Interviewer: The target is a STAS domain-containing protein from Gammaproteobacteria: MTVSISQTADFQVFGFSKDLTIFNVHDCLEQLQPVLEKKPEKVLLDLSEIEDIDTAGLQLVWWLVLQLQQQGMAKVTGADNGVVQRLLDIYQFEFPDNLE

The starting minibinder is: MSREKREELYRHYEKFITSLEAEAEEIRKNPGPGESKEELREKLSKILRESLDFFERYIKAIAEES

Predicted starting complex, target first:
């Protein structure tokens, strides 16, 4: 399982682990769809456990941030993960509400 | 069959992503003469930001074939 859905007192949490690549971005989105339909107001996207990511994975995370920020708060944590950061360096890209 | 159409959409998306990564790497490793760090960053990040339109069309197309 590469995506987990959990809840803290304040945040809906989407945790991404192991692979987030072209081979599974659709499956991840399908798993998230029921929660996204509830229009959560505070979401944390956690990338700290990703072991492999490609541009499709990055697009999914960025797309999710844009969708969720239309109706509330969405923040990305764990983007300093080495495999994620290497990909961000290729595009010179930073997620807009990283923890900091 | 909708399975065949989904596989075709997947292959098309995969080719797009592979091409995008190659373009970004080439630009990053071979910046233009006199190009500032800010100009390079904007060019590279724009590639990713604009690619999202293709991602969105892909996920909509896949959802319609389910």
């Amino acid at each position: 399982m590469t995506v987990s859905i959990s809840q803290t007192a304040d945040f809906q949490v989407f945790g991404f682990s192991k692979d987030l690549t072209i081979f599974n971005v659709h499956d991840c989105l399908e798993q998230l769809q029921p929660v996204l339909e509830k229009k959560p107001e505070k979401v944390l996207l956690d990338l700290s456990e990703i072991e492999d990511i490609d541009t499709a994975g990055l697009q999914l995370v960025w797309w999710l941030v844009l969708q969720l920020q239309q109706q509330g708060m969405a923040k990305v944590t764990g983007a300093d993960n080495g495999v994620v950061q290497r990909l961000l360096d290729i595009y010179q890209f930073e997620f807009p509400d990283n923890l900091e | 069959m909708s399975r065949e159409k989904r596989e075709e959409l997947y292959r098309h998306y995969e080719k797009f992503i592979t091409s995008l990564e190659a373009e970004a790497e080439e630009i990053r490793k071979n910046p233009g003469p006199g190009e500032s760090k800010e100009e390079l960053r904007e060019k590279l990040s724009k590639i990713l930001r604009e690619s999202l339109d293709f991602f969105e069309r892909y996920i909509k197309a896949i959802a319609e074939e389910s």

All structures and binding effects here are computed predictions, not measurements.

The first mutant puts lysine in place of the binder's Ala24, which touches target Tyr91, and asparagine in place of Leu52, which touches target Gln59, Trp62 and Trp63. How does it fare?

Designer: It ranks worse than the start. Lys24 adds target Ile90, but Asn52 keeps only Trp62. A small polar amide probably covers the tryptophans poorly.

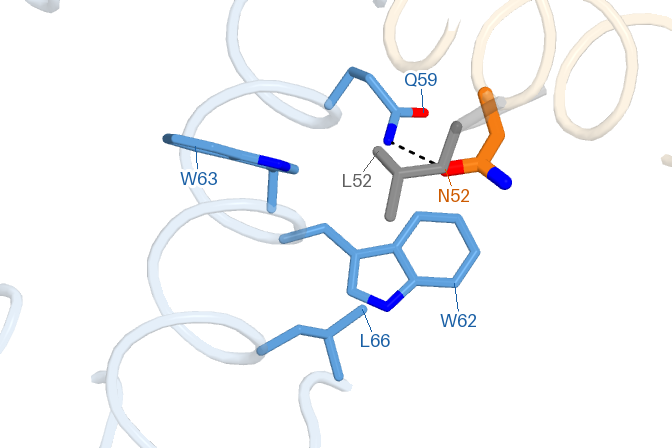
Asparagine (orange) in place of Leu52 (gray), with target Gln59, Trp62 and Trp63 (blue). Here and below, any dashes link polar atoms that lie close in one sampled model; the text counts only contacts that most of the models share.

Interviewer: What about histidine in place of Glu21, which hydrogen-bonds to target Thr55, and threonine in place of Ser45, whose backbone bonds to target Tyr91?

Designer: That is a poorer predicted binder. His21 moves to target Ile90, and Thr45 loses the backbone bond. Either change could be responsible.

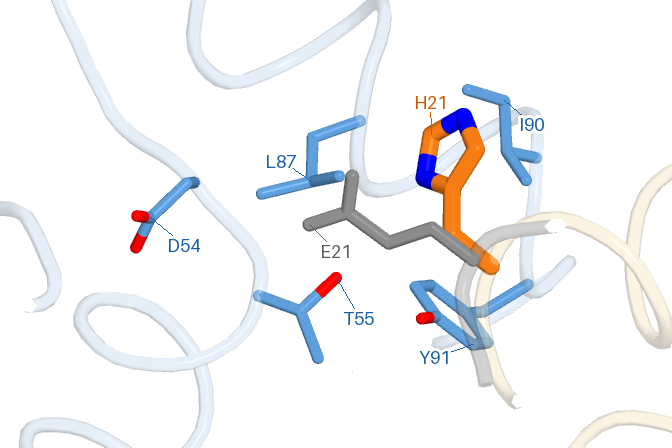
Histidine in place of Glu21, with target Thr55 and Ile90.

Interviewer: Suppose leucine goes in place of Tyr13, which touches target Ile22 and Ala56 and hydrogen-bonds to Gln59, and glycine in place of Arg49, which grazes target Trp62 and Phe93?

Designer: It scores far below the start. Leu13 keeps only Ile22, since its side chain cannot hydrogen-bond, and glycine may loosen the second helix.

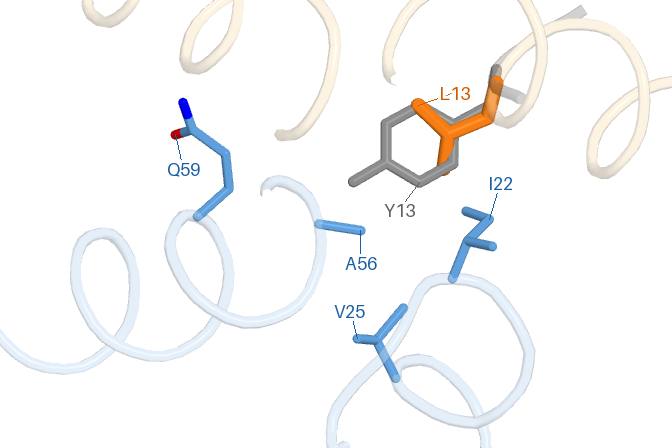
Leucine in place of Tyr13, with target Ile22, Ala56 and Gln59.

Interviewer: And methionine in place of Arg28, beside target Ile90, with asparagine in place of Arg41, beside target Gln92?

Designer: The pair is predicted to be very damaging. Met28 hardly reaches Ile90. Asn41 still meets Gln92, but binder Leu44 and Ser45 lose contacts nearby, suggesting this end sits less snugly.

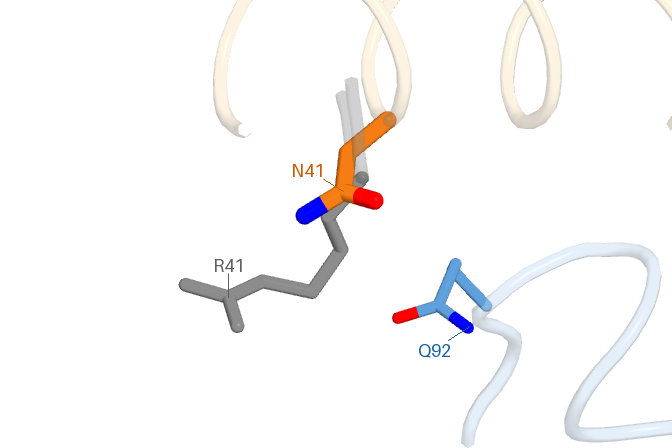
Asparagine in place of Arg41, with target Gln92.

Interviewer: How about arginine in place of Glu25, against target Ile90, and alanine in place of Glu56, against target Trp63?

Designer: It ranks about level, so the start remains the running best. Arg25 keeps Ile90, while Ala56 only brushes Trp63. Neither acid seems essential.

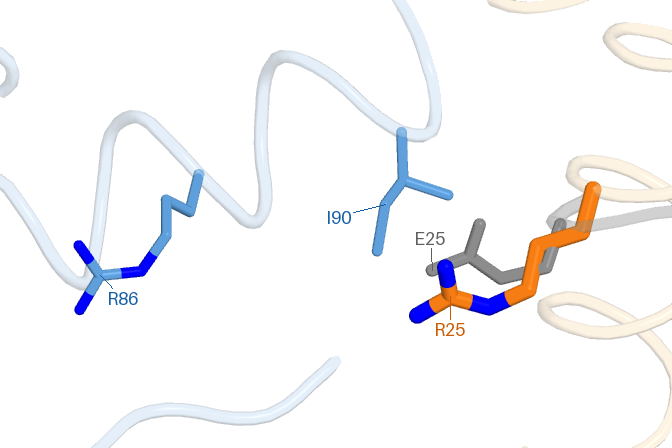
Arginine in place of Glu25, with target Arg86 and Ile90.

Interviewer: What of lysine in place of Arg41, by target Gln92, and phenylalanine in place of Leu48, among target Leu58, Tyr91 and Phe93?

Designer: This is expected to be a much stronger binder and becomes the running best. Lys41 adds a salt bridge to target Glu94, and Phe48 extends to target Gln59 and Trp62. The ring plausibly fills this aromatic pocket better, though both mutations may contribute.

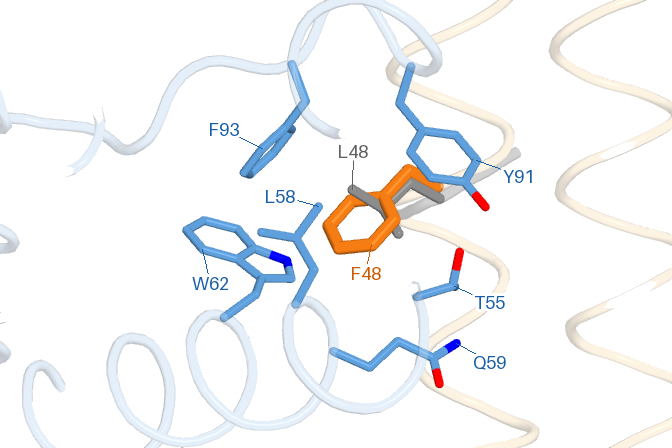
Phenylalanine in place of Leu48, with target Leu58, Trp62, Tyr91 and Phe93.

Interviewer: From there, what about threonine in place of Ile17, which touches target Ile22 and Thr55, and alanine in place of Arg28, which touches target Ile90?

Designer: It scores below the running best. Thr17 loses Ile22, and Ala28 has no lasting contact. Both side chains may be too short.

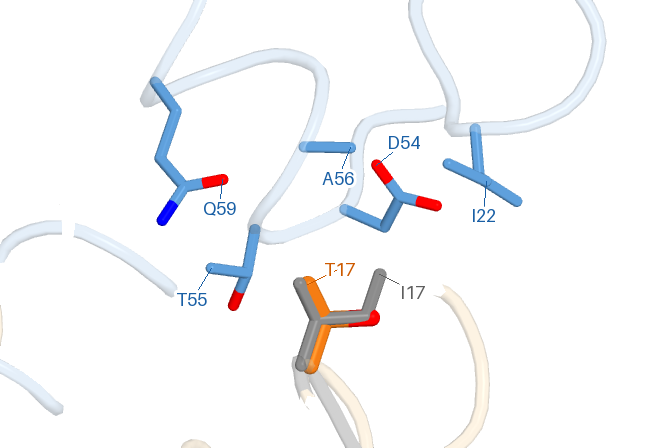
Threonine in place of Ile17, with target Ile22 and Thr55.

Interviewer: And lysine in place of Leu20, against target Tyr91, with arginine back in place of Lys41, which meets target Gln92 and Glu94?

Designer: It ranks far worse. Lys20 scarcely touches Tyr91, and Arg41 makes no salt bridge. Trading a hydrophobic contact for a charge probably adds to the cost.

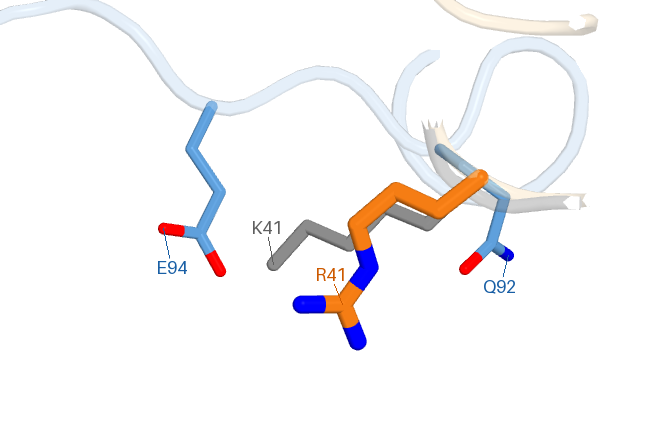
Arginine in place of Lys41, with target Gln92 and Glu94.

Interviewer: Take glutamine in place of Ser45, which meets target Tyr91 and Phe93, and tryptophan in place of Ile59, which meets target Leu29 and Trp63. What happens?

Designer: The mutant is expected to be a weaker binder. Gln45 trades Phe93 for a bond to target Gln92's backbone, and Trp59 trades Trp63 for target Ile22 and His26. Binder Tyr10 loses its hold on target Ile22 and Phe23, perhaps displaced by the large ring.

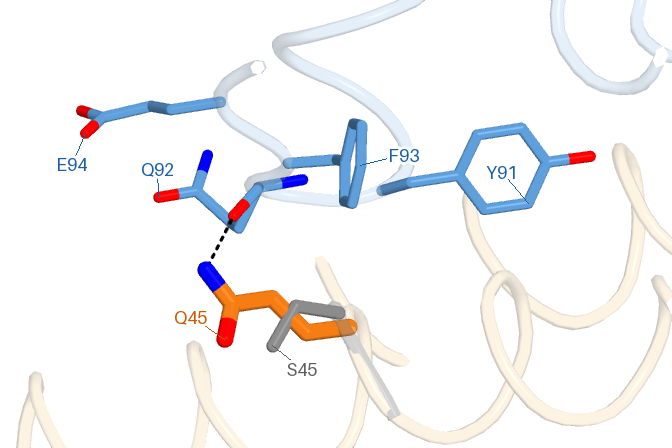
Glutamine in place of Ser45, with target Tyr91, Gln92 and Phe93.

Interviewer: What about threonine in place of Ser51, hydrogen-bonded to target Gln59, and tryptophan in place of Phe55, against target Gln59, Leu60 and Trp63?

Designer: That ranks worse. Trp55 adds target Val25 and Ala56, but Thr51 loses the backbone bond to Gln59, keeping only the side-chain one. Extra bulk may crowd this spot.

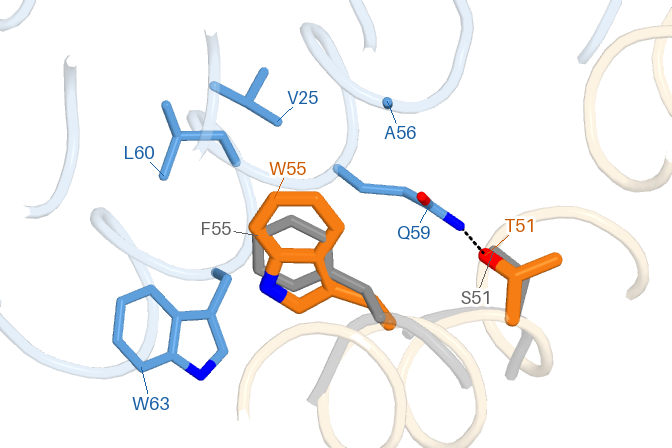
Tryptophan in place of Phe55 and threonine in place of Ser51, with target Gln59, Leu60 and Trp63.

Interviewer: And serine in place of Met1, which has no stable contact, with methionine in place of Leu52, against target Gln59, Trp62 and Trp63?

Designer: It scores above the running best and replaces it. Ser1 stays free and Met52 keeps the same partners, so the contacts don't explain the gain. Flexible methionine may fit the tryptophans more comfortably.

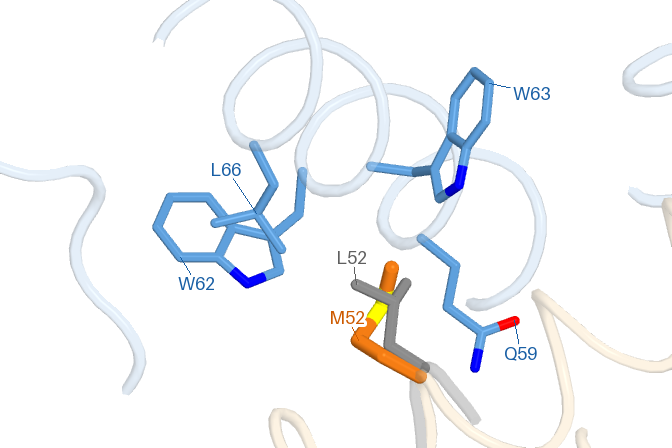
Methionine in place of Leu52, with target Gln59, Trp62 and Trp63.

Interviewer: How about isoleucine in place of Tyr10, on target Ile22 and Phe23, and histidine in place of Tyr13, which meets target Ile22, Ala56 and Gln59?

Designer: This is a better predicted binder, and both mutations carry forward. Ile10 keeps Phe23, while His13 keeps Ile22 and the Gln59 hydrogen bond. Binder Glu14, Ile17 and Phe48 gain contacts, so smaller side chains may let the binder settle closer.

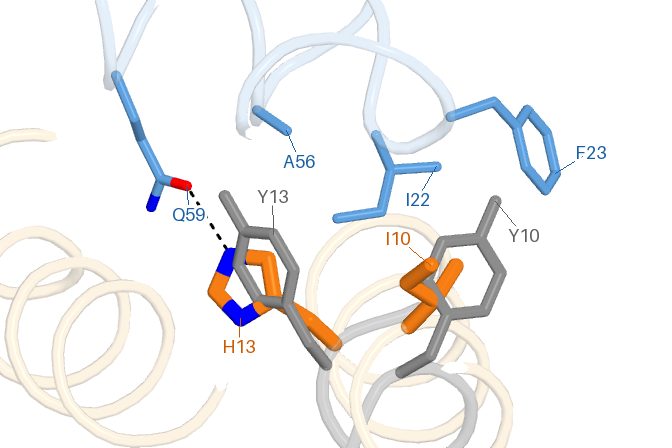
Histidine in place of Tyr13 and isoleucine in place of Tyr10, with target Ile22, Phe23 and Gln59.

Interviewer: What if tryptophan goes in place of His13, at target Ile22 and Gln59, and methionine in place of Ala24, at target Tyr91?

Designer: It scores far below the running best. Trp13 keeps its partners and adds target Val25 and Ala56, and Met24 keeps Tyr91. But binder Ile10 leaves target Phe23, and Lys41 loses its salt bridge. The bulk may shift the first helix.

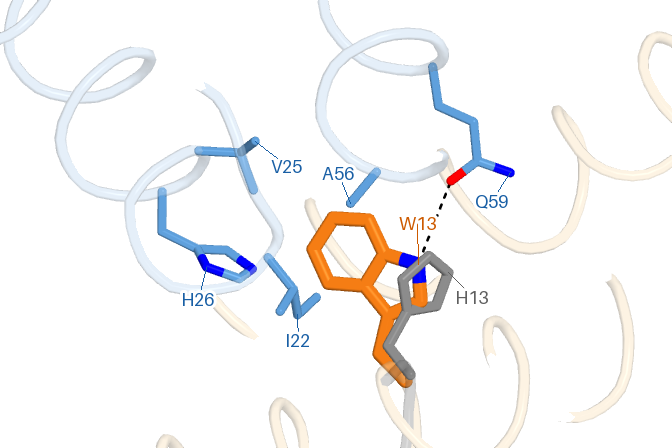
Tryptophan in place of His13, with target Ile22, Val25, Ala56 and Gln59.

Interviewer: And lysine in place of Glu21, bonded to target Thr55, with leucine in place of Ile62, against target His26?

Designer: They are predicted to be tolerated, leaving the running best unchanged. Leu62 keeps His26, while Lys21 switches to target Leu87, Ile90 and Tyr91. The Thr55 bonds therefore look replaceable, and their loss alone is unlikely to explain the His21 mutant.

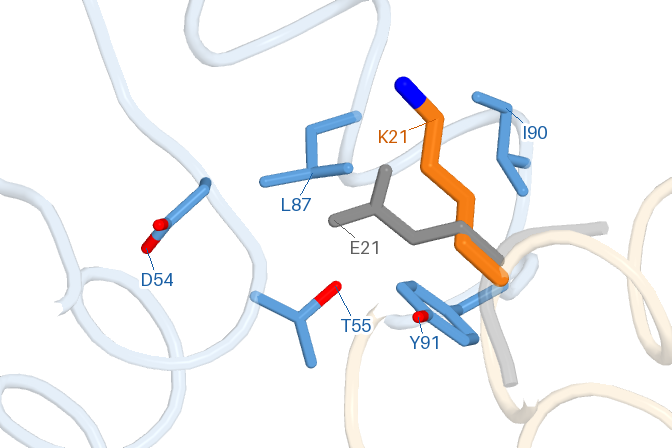
Lysine in place of Glu21, with target Thr55, Leu87, Ile90 and Tyr91.

Interviewer: What of asparagine in place of Leu44, on target Tyr91 and Gln92, and glutamine in place of Glu56, on target Trp63?

Designer: It ranks about the same and isn't kept. Asn44 retains both partners and hydrogen-bonds to Gln92 and target Ile90's backbone, while Gln56 bonds to Trp63. Such bonds may merely replace ones made with water.

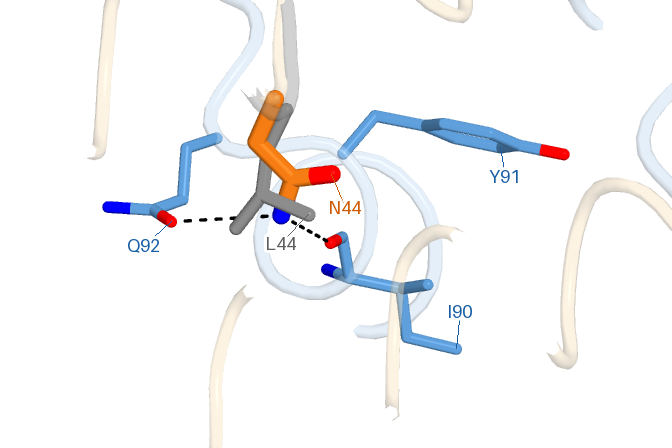
Asparagine in place of Leu44, with target Ile90, Tyr91 and Gln92.

Interviewer: Suppose histidine goes in place of Arg28, on target Ile90, and lysine in place of Phe48, in the target pocket around Leu58, Trp62, Tyr91 and Phe93?

Designer: A much weaker binder is expected. His28 gains bonds to the target backbone at Asp89 and Ile90, but Lys48 keeps only Trp62 and Phe93. A charged chain probably suits this oily pocket badly.

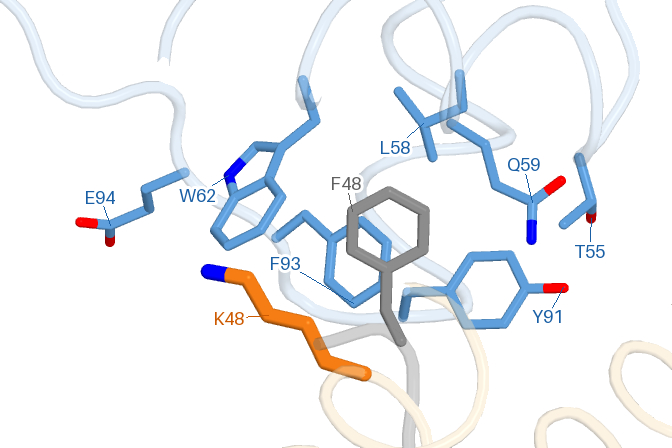
Lysine in place of Phe48, with target Leu58, Trp62, Tyr91 and Phe93.

Interviewer: And leucine in place of Glu14, touching target Ile22 and Phe23, with threonine in place of Ser45, backbone-bonded to target Tyr91?

Designer: It scores level with the running best, which stands. Leu14 keeps only Ile22. This time Thr45 retains the backbone bond and adds one to target Gln92, so threonine seems acceptable here.

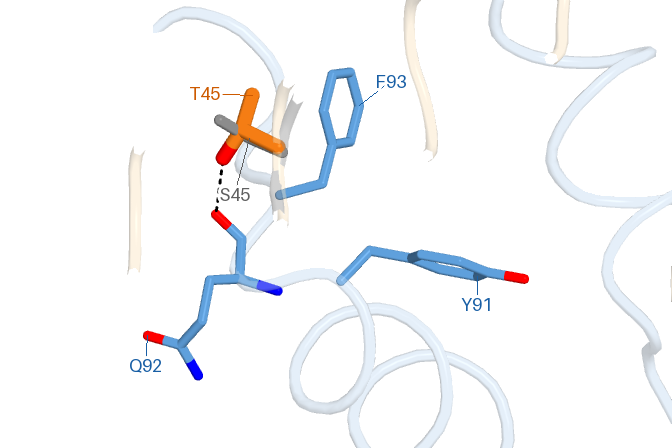
Threonine in place of Ser45, with target Tyr91 and Gln92.

Interviewer: What about phenylalanine in place of Ile17, against target Asp54, Thr55 and Ala56, and valine in place of Ile62, against target His26?

Designer: That is a far poorer predicted binder. Val62 keeps His26, and Phe17 swaps Asp54 for target Ile22. Binder His13 loses its bond to target Gln59 and Leu20 leaves target Tyr91, suggesting the ring pushes its neighbours away.

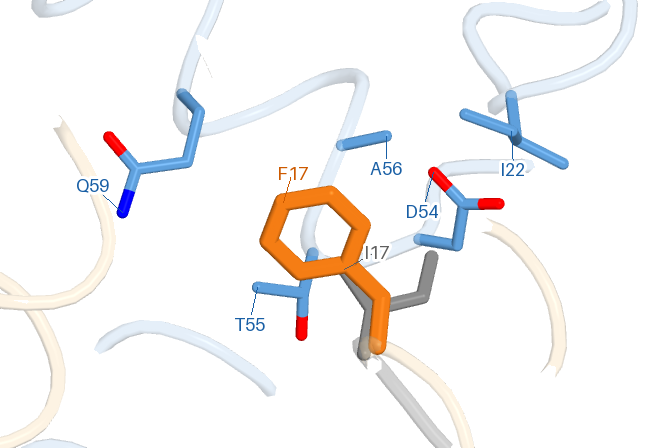
Phenylalanine in place of Ile17, with target Ile22, Asp54, Thr55 and Ala56.

Interviewer: Which design comes out best overall?

Designer: The one carrying Ser1, Ile10, His13, Lys41, Phe48 and Met52. It ranks far better than the start, with a confidently predicted interface: SSREKREELIRHHEKFITSLEAEAEEIRKNPGPGESKEELKEKLSKIFRESMDFFERYIKAIAEES

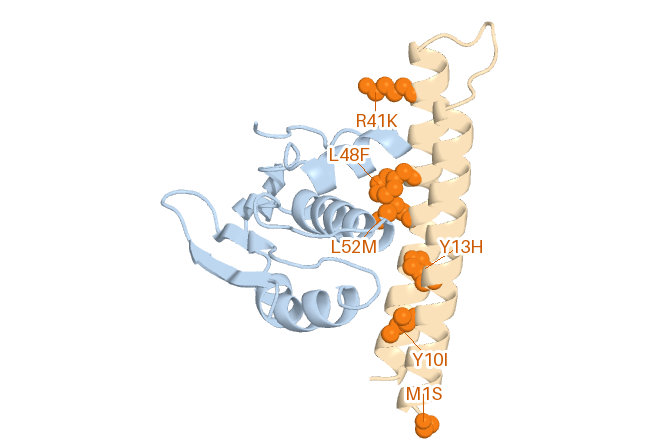
The final complex, with the target pale blue, the binder pale orange and the changed side chains as orange spheres.

Interviewer: What does this target want from a binder?

Designer: Since the mutations come in pairs, single preferences are inferences. The predictions favor a hydrophobic core on the binder: phenylalanine at 48 in the target's aromatic pocket, methionine at 52 against its tryptophans, and Phe55 and Ile59 beside target Trp63. Along the first helix, they favor moderate sizes in Ile10, Ile17, Leu20 and Ala24.

For polar contacts, they favor binder His13 and Ser51 bonding to target Gln59, Lys41 pairing with target Glu94, and Arg28 reaching target Ile90. Binder positions 14, 21, 25, 44, 45 and 56 accept some substitutions.

They disfavor charge at binder positions 20 and 48, a small polar residue at 17 or 52, tryptophan at 13, 55 or 59, and phenylalanine at 17, even when the larger ring reaches new target residues.